Engineer: The target is a bacterial Hpt domain protein, with this sequence: MESLEGQEAGNVARPARLEELEAQFDRDMAKELVSAYLEDTADVMEKMQESIFNRDGKSLKSHAHMLKGASRIVVAQELEGLCKEMEEYSLGANWLKAEALFEKLNRAFQELVEYLRQYLK

The starting design is a 67-residue minibinder: LDGLTPEEVVEKFKEVEEEAKKAGFSHELGLFAKVPEKAEPERRVFVLKKAIVKFEELLEEAAEAAQ

Backbone model:
Amino acid sequence: MESLEGQEAGNVARPARLEELEAQFDRDMAKELVSAYLEDTADVMEKMQESIFNRDGKSLKSHAHMLKGASRIVVAQELEGLCKEMEEYSLGANWLKAEALFEKLNRAFQELVEYLRQYLK
Amino acid sequence: LDGLTPEEVVEKFKEVEEEAKKAGFSHELGLFAKVPEKAEPERRVFVLKKAIVKFEELLEEAAEAAQ
Repeated sequence: MESLEGQEAGNVARPARLEELEAQFDRDMAKELVSAYLEDTADVMEKMQESIFNRDGKSLKSHAHMLKGASRIVVAQELEGLCKEMEEYSLGANWLKAEALFEKLNRAFQELVEYLRQYLK
Repeated sequence: LDGLTPEEVVEKFKEVEEEAKKAGFSHELGLFAKVPEKAEPERRVFVLKKAIVKFEELLEEAAEAAQ
């Protein structure tokens, strides 16, 4: 008997809804977009971490905005939302929250990257 | 987009690309720019048509949010 709240919680949540990406573009184009995503975001965690360390709100906003847009294209909704939140913290100079959020954002990003790499295999 | 020649699709995409840049979608455009480089001519037109639809949707959403 399944009595847990959110019967699809955890293990059914995917880092990206790749079936939606394939529906929009077809499979071959979806794979090319995922490959481009991985290429364009390869150093973004390092750059975002540097921006937070330096308290550089302009750079933090720029990197969060870029990752948000790229994540939207590959239908990575959790990461897109985290990037929107980080963008807001950069605007408000909320560095304690930005630091705490970065740990969650980086973990979500690494999970997404692994998921996308498996998709391309 | 049906009925457009390949040249008309390219022209339409250039128009949409300029609007998307003005609206702040340069990074999204960058992802699509890499896709056409690897494609056969007919495939390039297909990719551009799909990109046009996607960016028109993003532009519409951005315009609605600005109201």

How does it sit on the target?

Analyst: The structures and binding outcomes here are all computed rather than measured, so they may be mistaken. The binder docks through its second and third helices. From helix 2, Leu31, Phe32 and Val35 cover a largely nonpolar target surface that includes Phe25, Met29, Leu33, Ala36, Ala70 and Ile73. Around it, the binder's Glu28, Lys34 and Arg43 form salt bridges, and its Lys54 hydrogen-bonds to the target's Gln24.

Engineer: Take arginine in place of Glu19, which has no steady target contact, and phenylalanine in place of His27, which rests on the target's Met66. If built, would this variant be expected to beat the starting design at binding?

Analyst: Most likely, yes, so it becomes the best design so far. Phe27 lies against the target's Asp40, Thr41, Met66 and Ala70, while Arg19 makes no lasting contact. The binder loses Gly24's backbone hydrogen bond to the target's His65 and Glu28's salt bridge with its Arg72. A greasier ring filling this patch plausibly outweighs those losses, though neither replacement is tested alone.

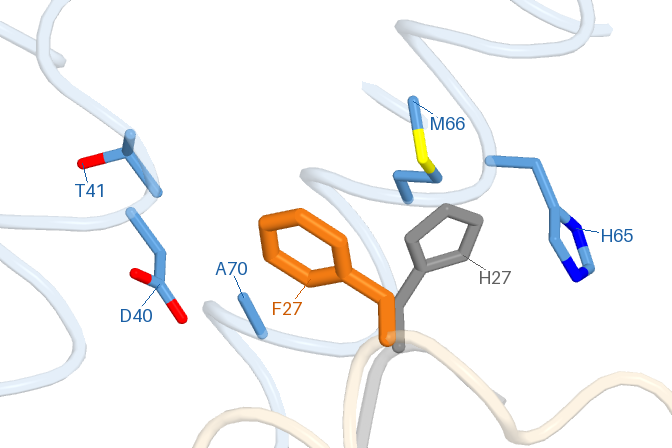
Phenylalanine in place of His27 near the target's Asp40, Thr41, His65, Met66 and Ala70, with the old side chain gray, the new one orange and target residues blue. Throughout, dashed lines are the polar contacts of just the one model drawn; a bond that most other predictions lack is treated as absent in the text.

Engineer: Arg43 pairs with Asp26 in a target loop. With glutamine in its place, is the variant predicted to bind less well than the best design so far?

Analyst: Yes, much weaker binding is predicted, and no reliable bound arrangement emerges. Glutamine is shorter and uncharged, so it cannot form the salt bridge, which suggests that this charge pair helps anchor helix 3.

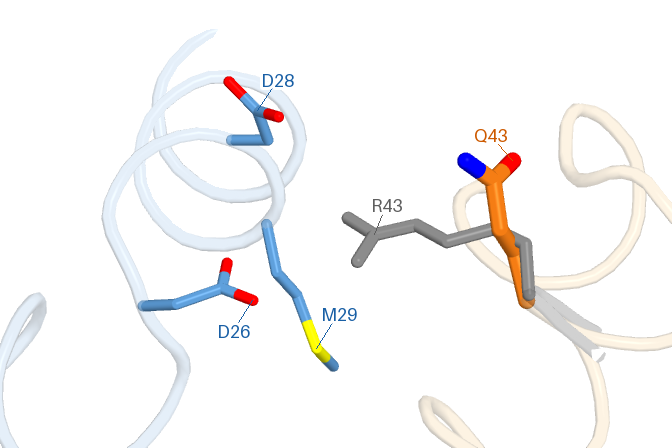
Glutamine in place of Arg43, with the target's Asp26, Asp28 and Met29.

Engineer: Next come threonine in place of Gly24, which grazes the target's His65, and methionine in place of Lys54, which hydrogen-bonds to its Gln24 and leans on Phe25 and Ile73. Is this predicted to be a worse binder?

Analyst: Yes, it is predicted to bind far worse. Thr24 gains a hydrogen bond to His65, and Met54 keeps the nonpolar contacts but loses the bond to Gln24. The binder's Lys34, Phe46 and Lys50 also slip off the target's Ala36, Asp26 and Met29, respectively. The missing lysine amine could be responsible, or threonine could strain a loop that needs glycine's flexibility.

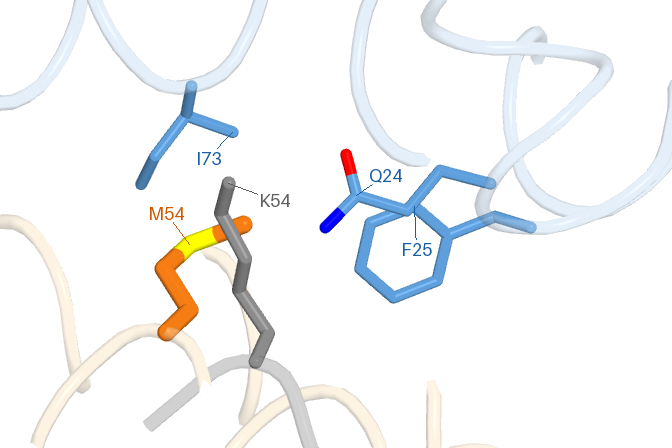
Methionine in place of Lys54, with the target's Gln24, Phe25 and Ile73.

Engineer: Phe32 nestles among the target's Phe25, Met29, Leu33 and Ile73. With tyrosine there, plus arginine in place of Lys54, the partner of the target's Gln24, does the modelled binder hold on more tightly?

Analyst: Seemingly not; its predicted grip loosens greatly, and its placement becomes uncertain. Tyrosine may push a hydroxyl into an oily pocket, or arginine's broader tip may fit poorly beside Gln24. Their effects cannot be separated here.

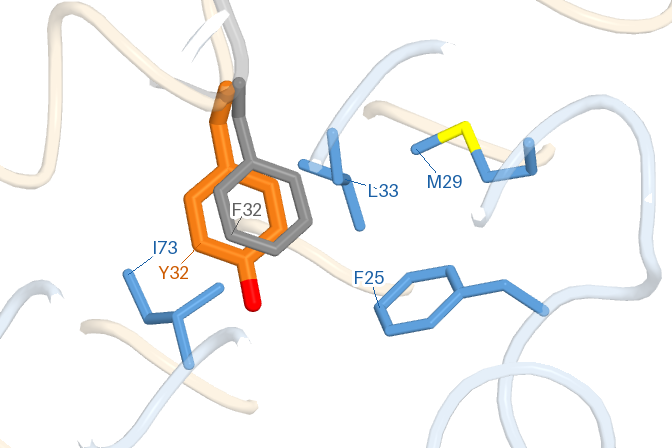
Tyrosine in place of Phe32, with the target's Phe25, Met29, Leu33 and Ile73.

Engineer: Consider leucine in place of Glu28, which touches the target's Gly69 and Ile73, and methionine in place of Leu31, which touches its Ala36, Asp40, Ala70 and Ile73. Would that beat the best design so far?

Analyst: Probably not; it is expected to fall far short. Leu28 trades Ile73 for Ala70, Met31 trades Asp40 for Tyr37, and the binder's Lys54 loses its hydrogen bond to Gln24. The altered shapes may seat the binder differently, so nonpolar character alone seems insufficient.

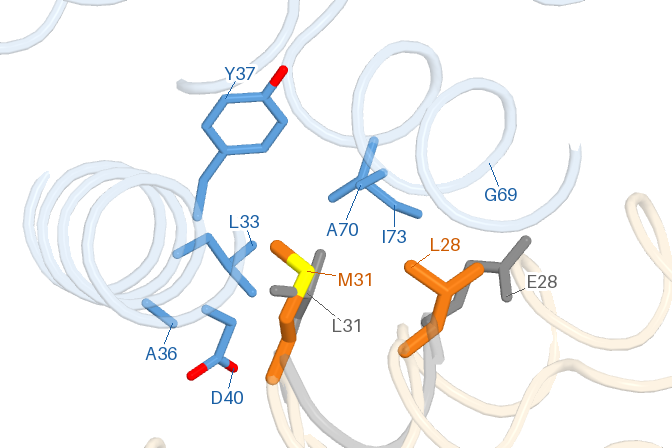
Methionine in place of Leu31 and leucine in place of Glu28, with the target's Leu33, Ala36, Tyr37, Asp40, Gly69, Ala70 and Ile73.

Engineer: Suppose asparagine goes in place of Glu28, against the target's Gly69 and Ile73, and methionine in place of Lys50, against its Phe25 and Met29. Is weaker binding predicted?

Analyst: Yes, far weaker binding is predicted, with no dependable docking. Asparagine is shorter than glutamate and less comfortable in a helix, while methionine removes a charge. This variant alone cannot say which matters.

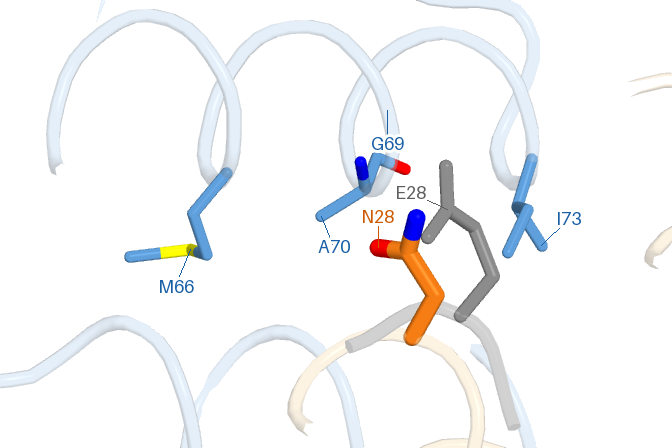
Asparagine in place of Glu28, with the target's Met66, Gly69, Ala70 and Ile73.

Engineer: Lys34 lies over the target's Ala36 and Asp40 and forms salt bridges with Glu39 and Asp40, while Val47 touches its Met29. Is the binder expected to be worse with tryptophan in place of Lys34 and lysine in place of Val47?

Analyst: Yes, it is predicted to bind much worse, and it finds no convincing position on the target. Tryptophan offers the acidic patch no positive charge, and lysine brings a charge to a nonpolar contact. Either mismatch could be enough.

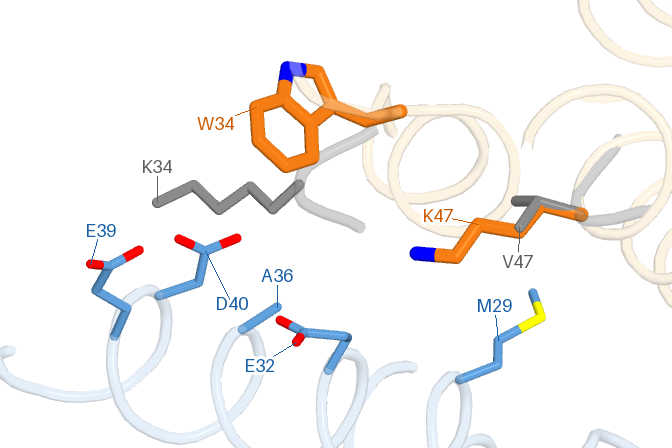
Tryptophan in place of Lys34 and lysine in place of Val47, laid onto the earlier design's pose, with the target's Met29, Glu32, Ala36, Glu39 and Asp40.

Engineer: What about leucine in place of Phe27, which covers the target's Asp40, Thr41, Met66 and Ala70, with phenylalanine in place of Lys50, beside its Phe25 and Met29? Is that predicted to hold more tightly?

Analyst: Seemingly not; the modelled grip is far looser, and the bound arrangement is unresolved. Leucine may underfill the space the ring occupies, or a rigid ring at position 50 may crowd its neighbours.

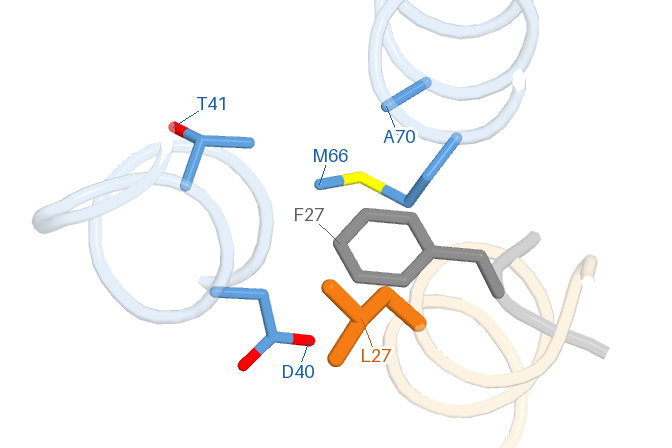
Leucine in place of Phe27, with the target's Asp40, Thr41, Met66 and Ala70.

Engineer: Pro36, in helix 2, touches the target's Glu32. Would a variant with tyrosine in its place outdo the best design so far?

Analyst: Most likely, yes, and by a wide predicted margin, so it takes over as the best design so far. Tyr36 has no steady target contact, although the binder's Gly24 regains its backbone hydrogen bond to His65. Direct contacts do not explain a gain this large. Proline lacks the backbone hydrogen that helices use for bonding, so replacing it may let helix 2 settle into a better shape.

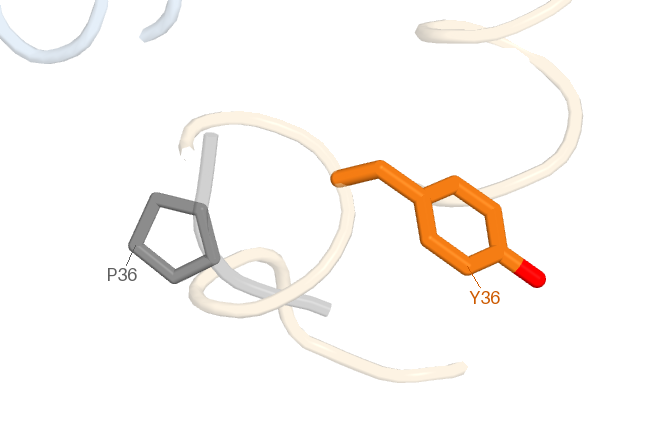
Tyrosine in place of Pro36, with the old binder laid onto the new pose and no target residue close enough to draw.

Engineer: Gly30 only brushes the target's Asp40. Is weaker binding predicted with lysine in its place?

Analyst: No, comparable binding is predicted, and glycine stays. Lys30 rests against Asp40 without forming a salt bridge. The binder's Phe27 picks up the target's Val44, but its Leu31 loses Ile73, so the changes may cancel.

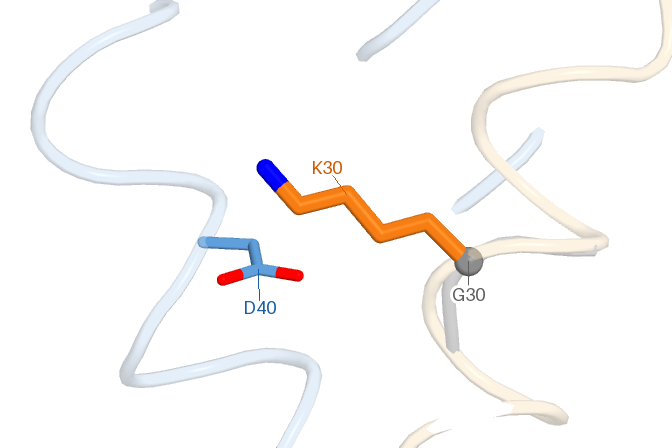
Lysine in place of Gly30, with the target's Asp40.

Engineer: Lys38 skims the target's Glu32, Ser35 and Glu39. Is the binder expected to be worse with glycine in its place?

Analyst: No, it is predicted to bind about the same, and the replacement is not kept. Gly38 makes no lasting contact. Merely being near acidic residues apparently earns this lysine little.

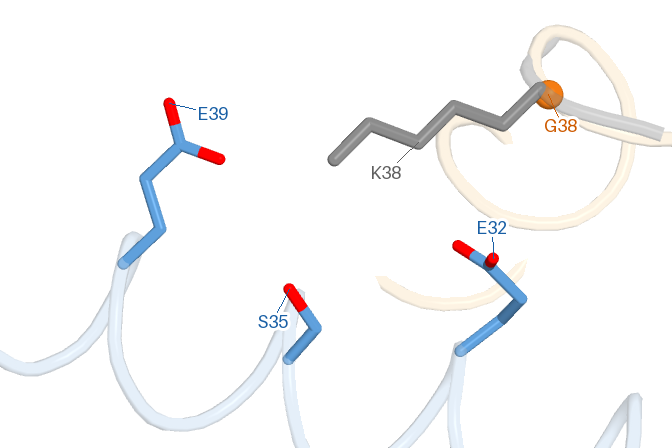
Glycine in place of Lys38, with the target's Glu32, Ser35 and Glu39.

Engineer: Now take methionine in place of Lys50 by itself, where lysine lies along the target's Phe25 and Met29. Does the modelled variant hold on more tightly?

Analyst: Seemingly not; its predicted grip stays similar, so lysine remains. Met50 touches the same residues, suggesting that a long, flexible chain matters more here than charge. That casts suspicion on Asn28 in the earlier pairing, though that variant still has Pro36.

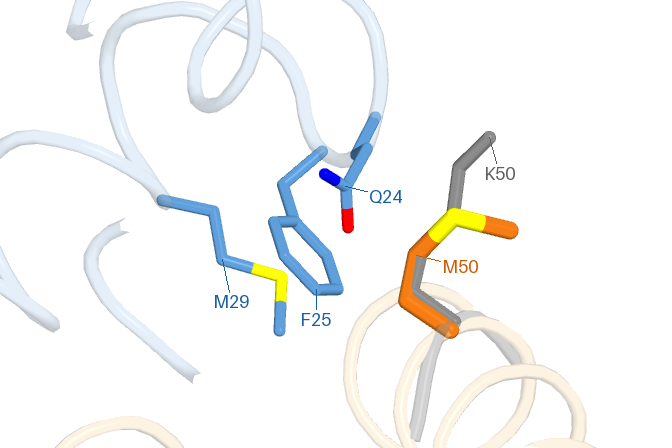
Methionine in place of Lys50, with the target's Gln24, Phe25 and Met29.

Engineer: Would tryptophan in place of Phe32, amid the target's Phe25, Met29, Leu33 and Ile73, beat the best design so far?

Analyst: Probably not; it is expected to fall short. Trp32 keeps Phe25, Met29 and Leu33 but loses Ile73. The larger ring system presumably cannot sit as snugly as phenylalanine does.

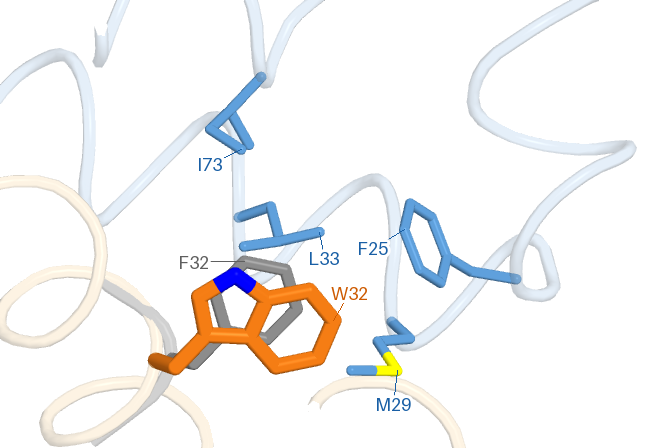
Tryptophan in place of Phe32, with the target's Phe25, Met29, Leu33 and Ile73.

Engineer: Neither Asp2, in a loop, nor Glu15, in helix 1, steadily touches the target. Is the variant predicted to bind less well with glutamate in place of Asp2 and lysine in place of Glu15?

Analyst: No, similar binding is expected, and neither is carried forward. Both new residues stay clear of the interface, which probably explains why even a charge reversal matters so little.

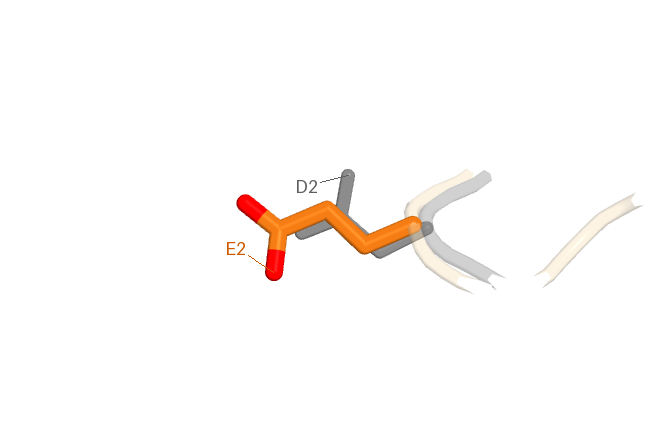
Glutamate in place of Asp2, with no target residue close enough to draw.

Engineer: Leu58 leans on the target's Arg72. Is the binder expected to be worse with arginine in its place?

Analyst: No, the prediction is about level, and leucine stays. Arg58 still lies against Arg72, despite bringing like charges together. Water may soften the repulsion while the side chain preserves the contact.

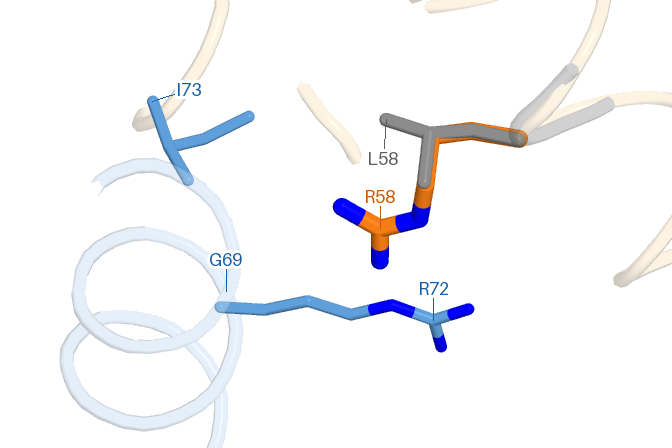
Arginine in place of Leu58, with the target's Gly69, Arg72 and Ile73.

Engineer: Phe32 and Lys50 both touch the target's Phe25 and Met29, and Phe32 also reaches Leu33 and Ile73. With histidine in place of each, is the predicted hold tighter?

Analyst: Seemingly not; the computed grip loosens sharply. His32 retains only Leu33 and Ile73, and His50 shifts to Gln24 and Phe25. The binder's Phe46 gains Met29, but its Val35 loses that residue and its Lys54 loses Phe25. These smaller, polar rings probably cover the nonpolar patch poorly, though the share of each is unknown.

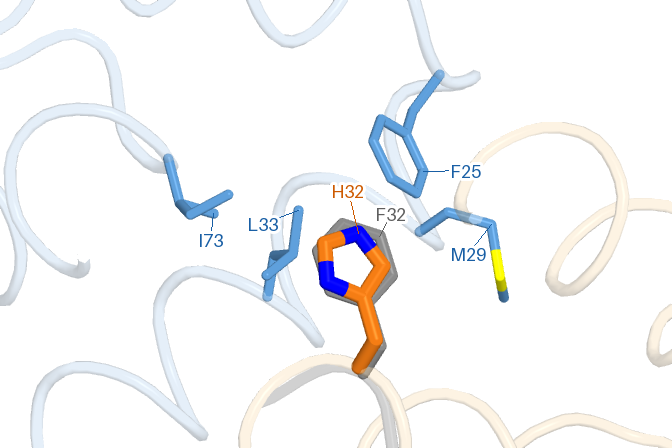
Histidine in place of Phe32, with the target's Phe25, Met29, Leu33 and Ile73.

Engineer: Which design comes out best overall?

Analyst: The one carrying Arg19, Phe27 and Tyr36, which has a confidently modelled interface and is predicted to bind far better than the start. Its sequence is: LDGLTPEEVVEKFKEVEERAKKAGFSFELGLFAKVYEKAEPERRVFVLKKAIVKFEELLEEAAEAAQ

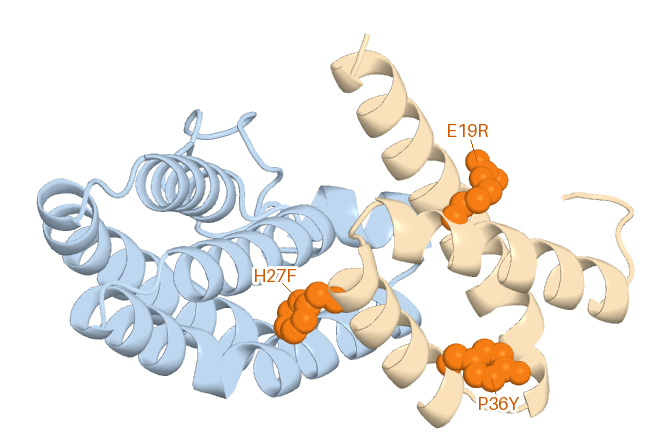
The final complex, with the target pale blue, the binder pale orange and side chains that differ from the start as orange spheres.

Engineer: What does this target want from a binder?

Analyst: The predictions favor a closely fitted nonpolar centre. That means phenylalanine at binder position 32 against the target's Phe25, Met29, Leu33 and Ile73, flanked by Leu31, Val35 and Val47, with Phe27 over Met66 and Ala70. Around it, they favor the binder's Arg43 paired with Asp26, Lys34 with Glu39 and Asp40, Lys54 with Gln24, and the Gly24 backbone with His65. Its Glu28 lies on Gly69 and Ile73, and its Glu61 pairs with Arg72. The evidence for Phe32 and Arg43 is the most direct, since the others change only in pairs or not at all.

Position 50 accepts a long, flexible lysine or methionine, and positions 30, 38 and 58 tolerate the replacements tried. The predictions argue against a bulkier ring at 32 and, less certainly, a polar one. They also disfavor losing the positive charge at 43 and keeping proline at 36, where tyrosine does far better without steadily touching the target.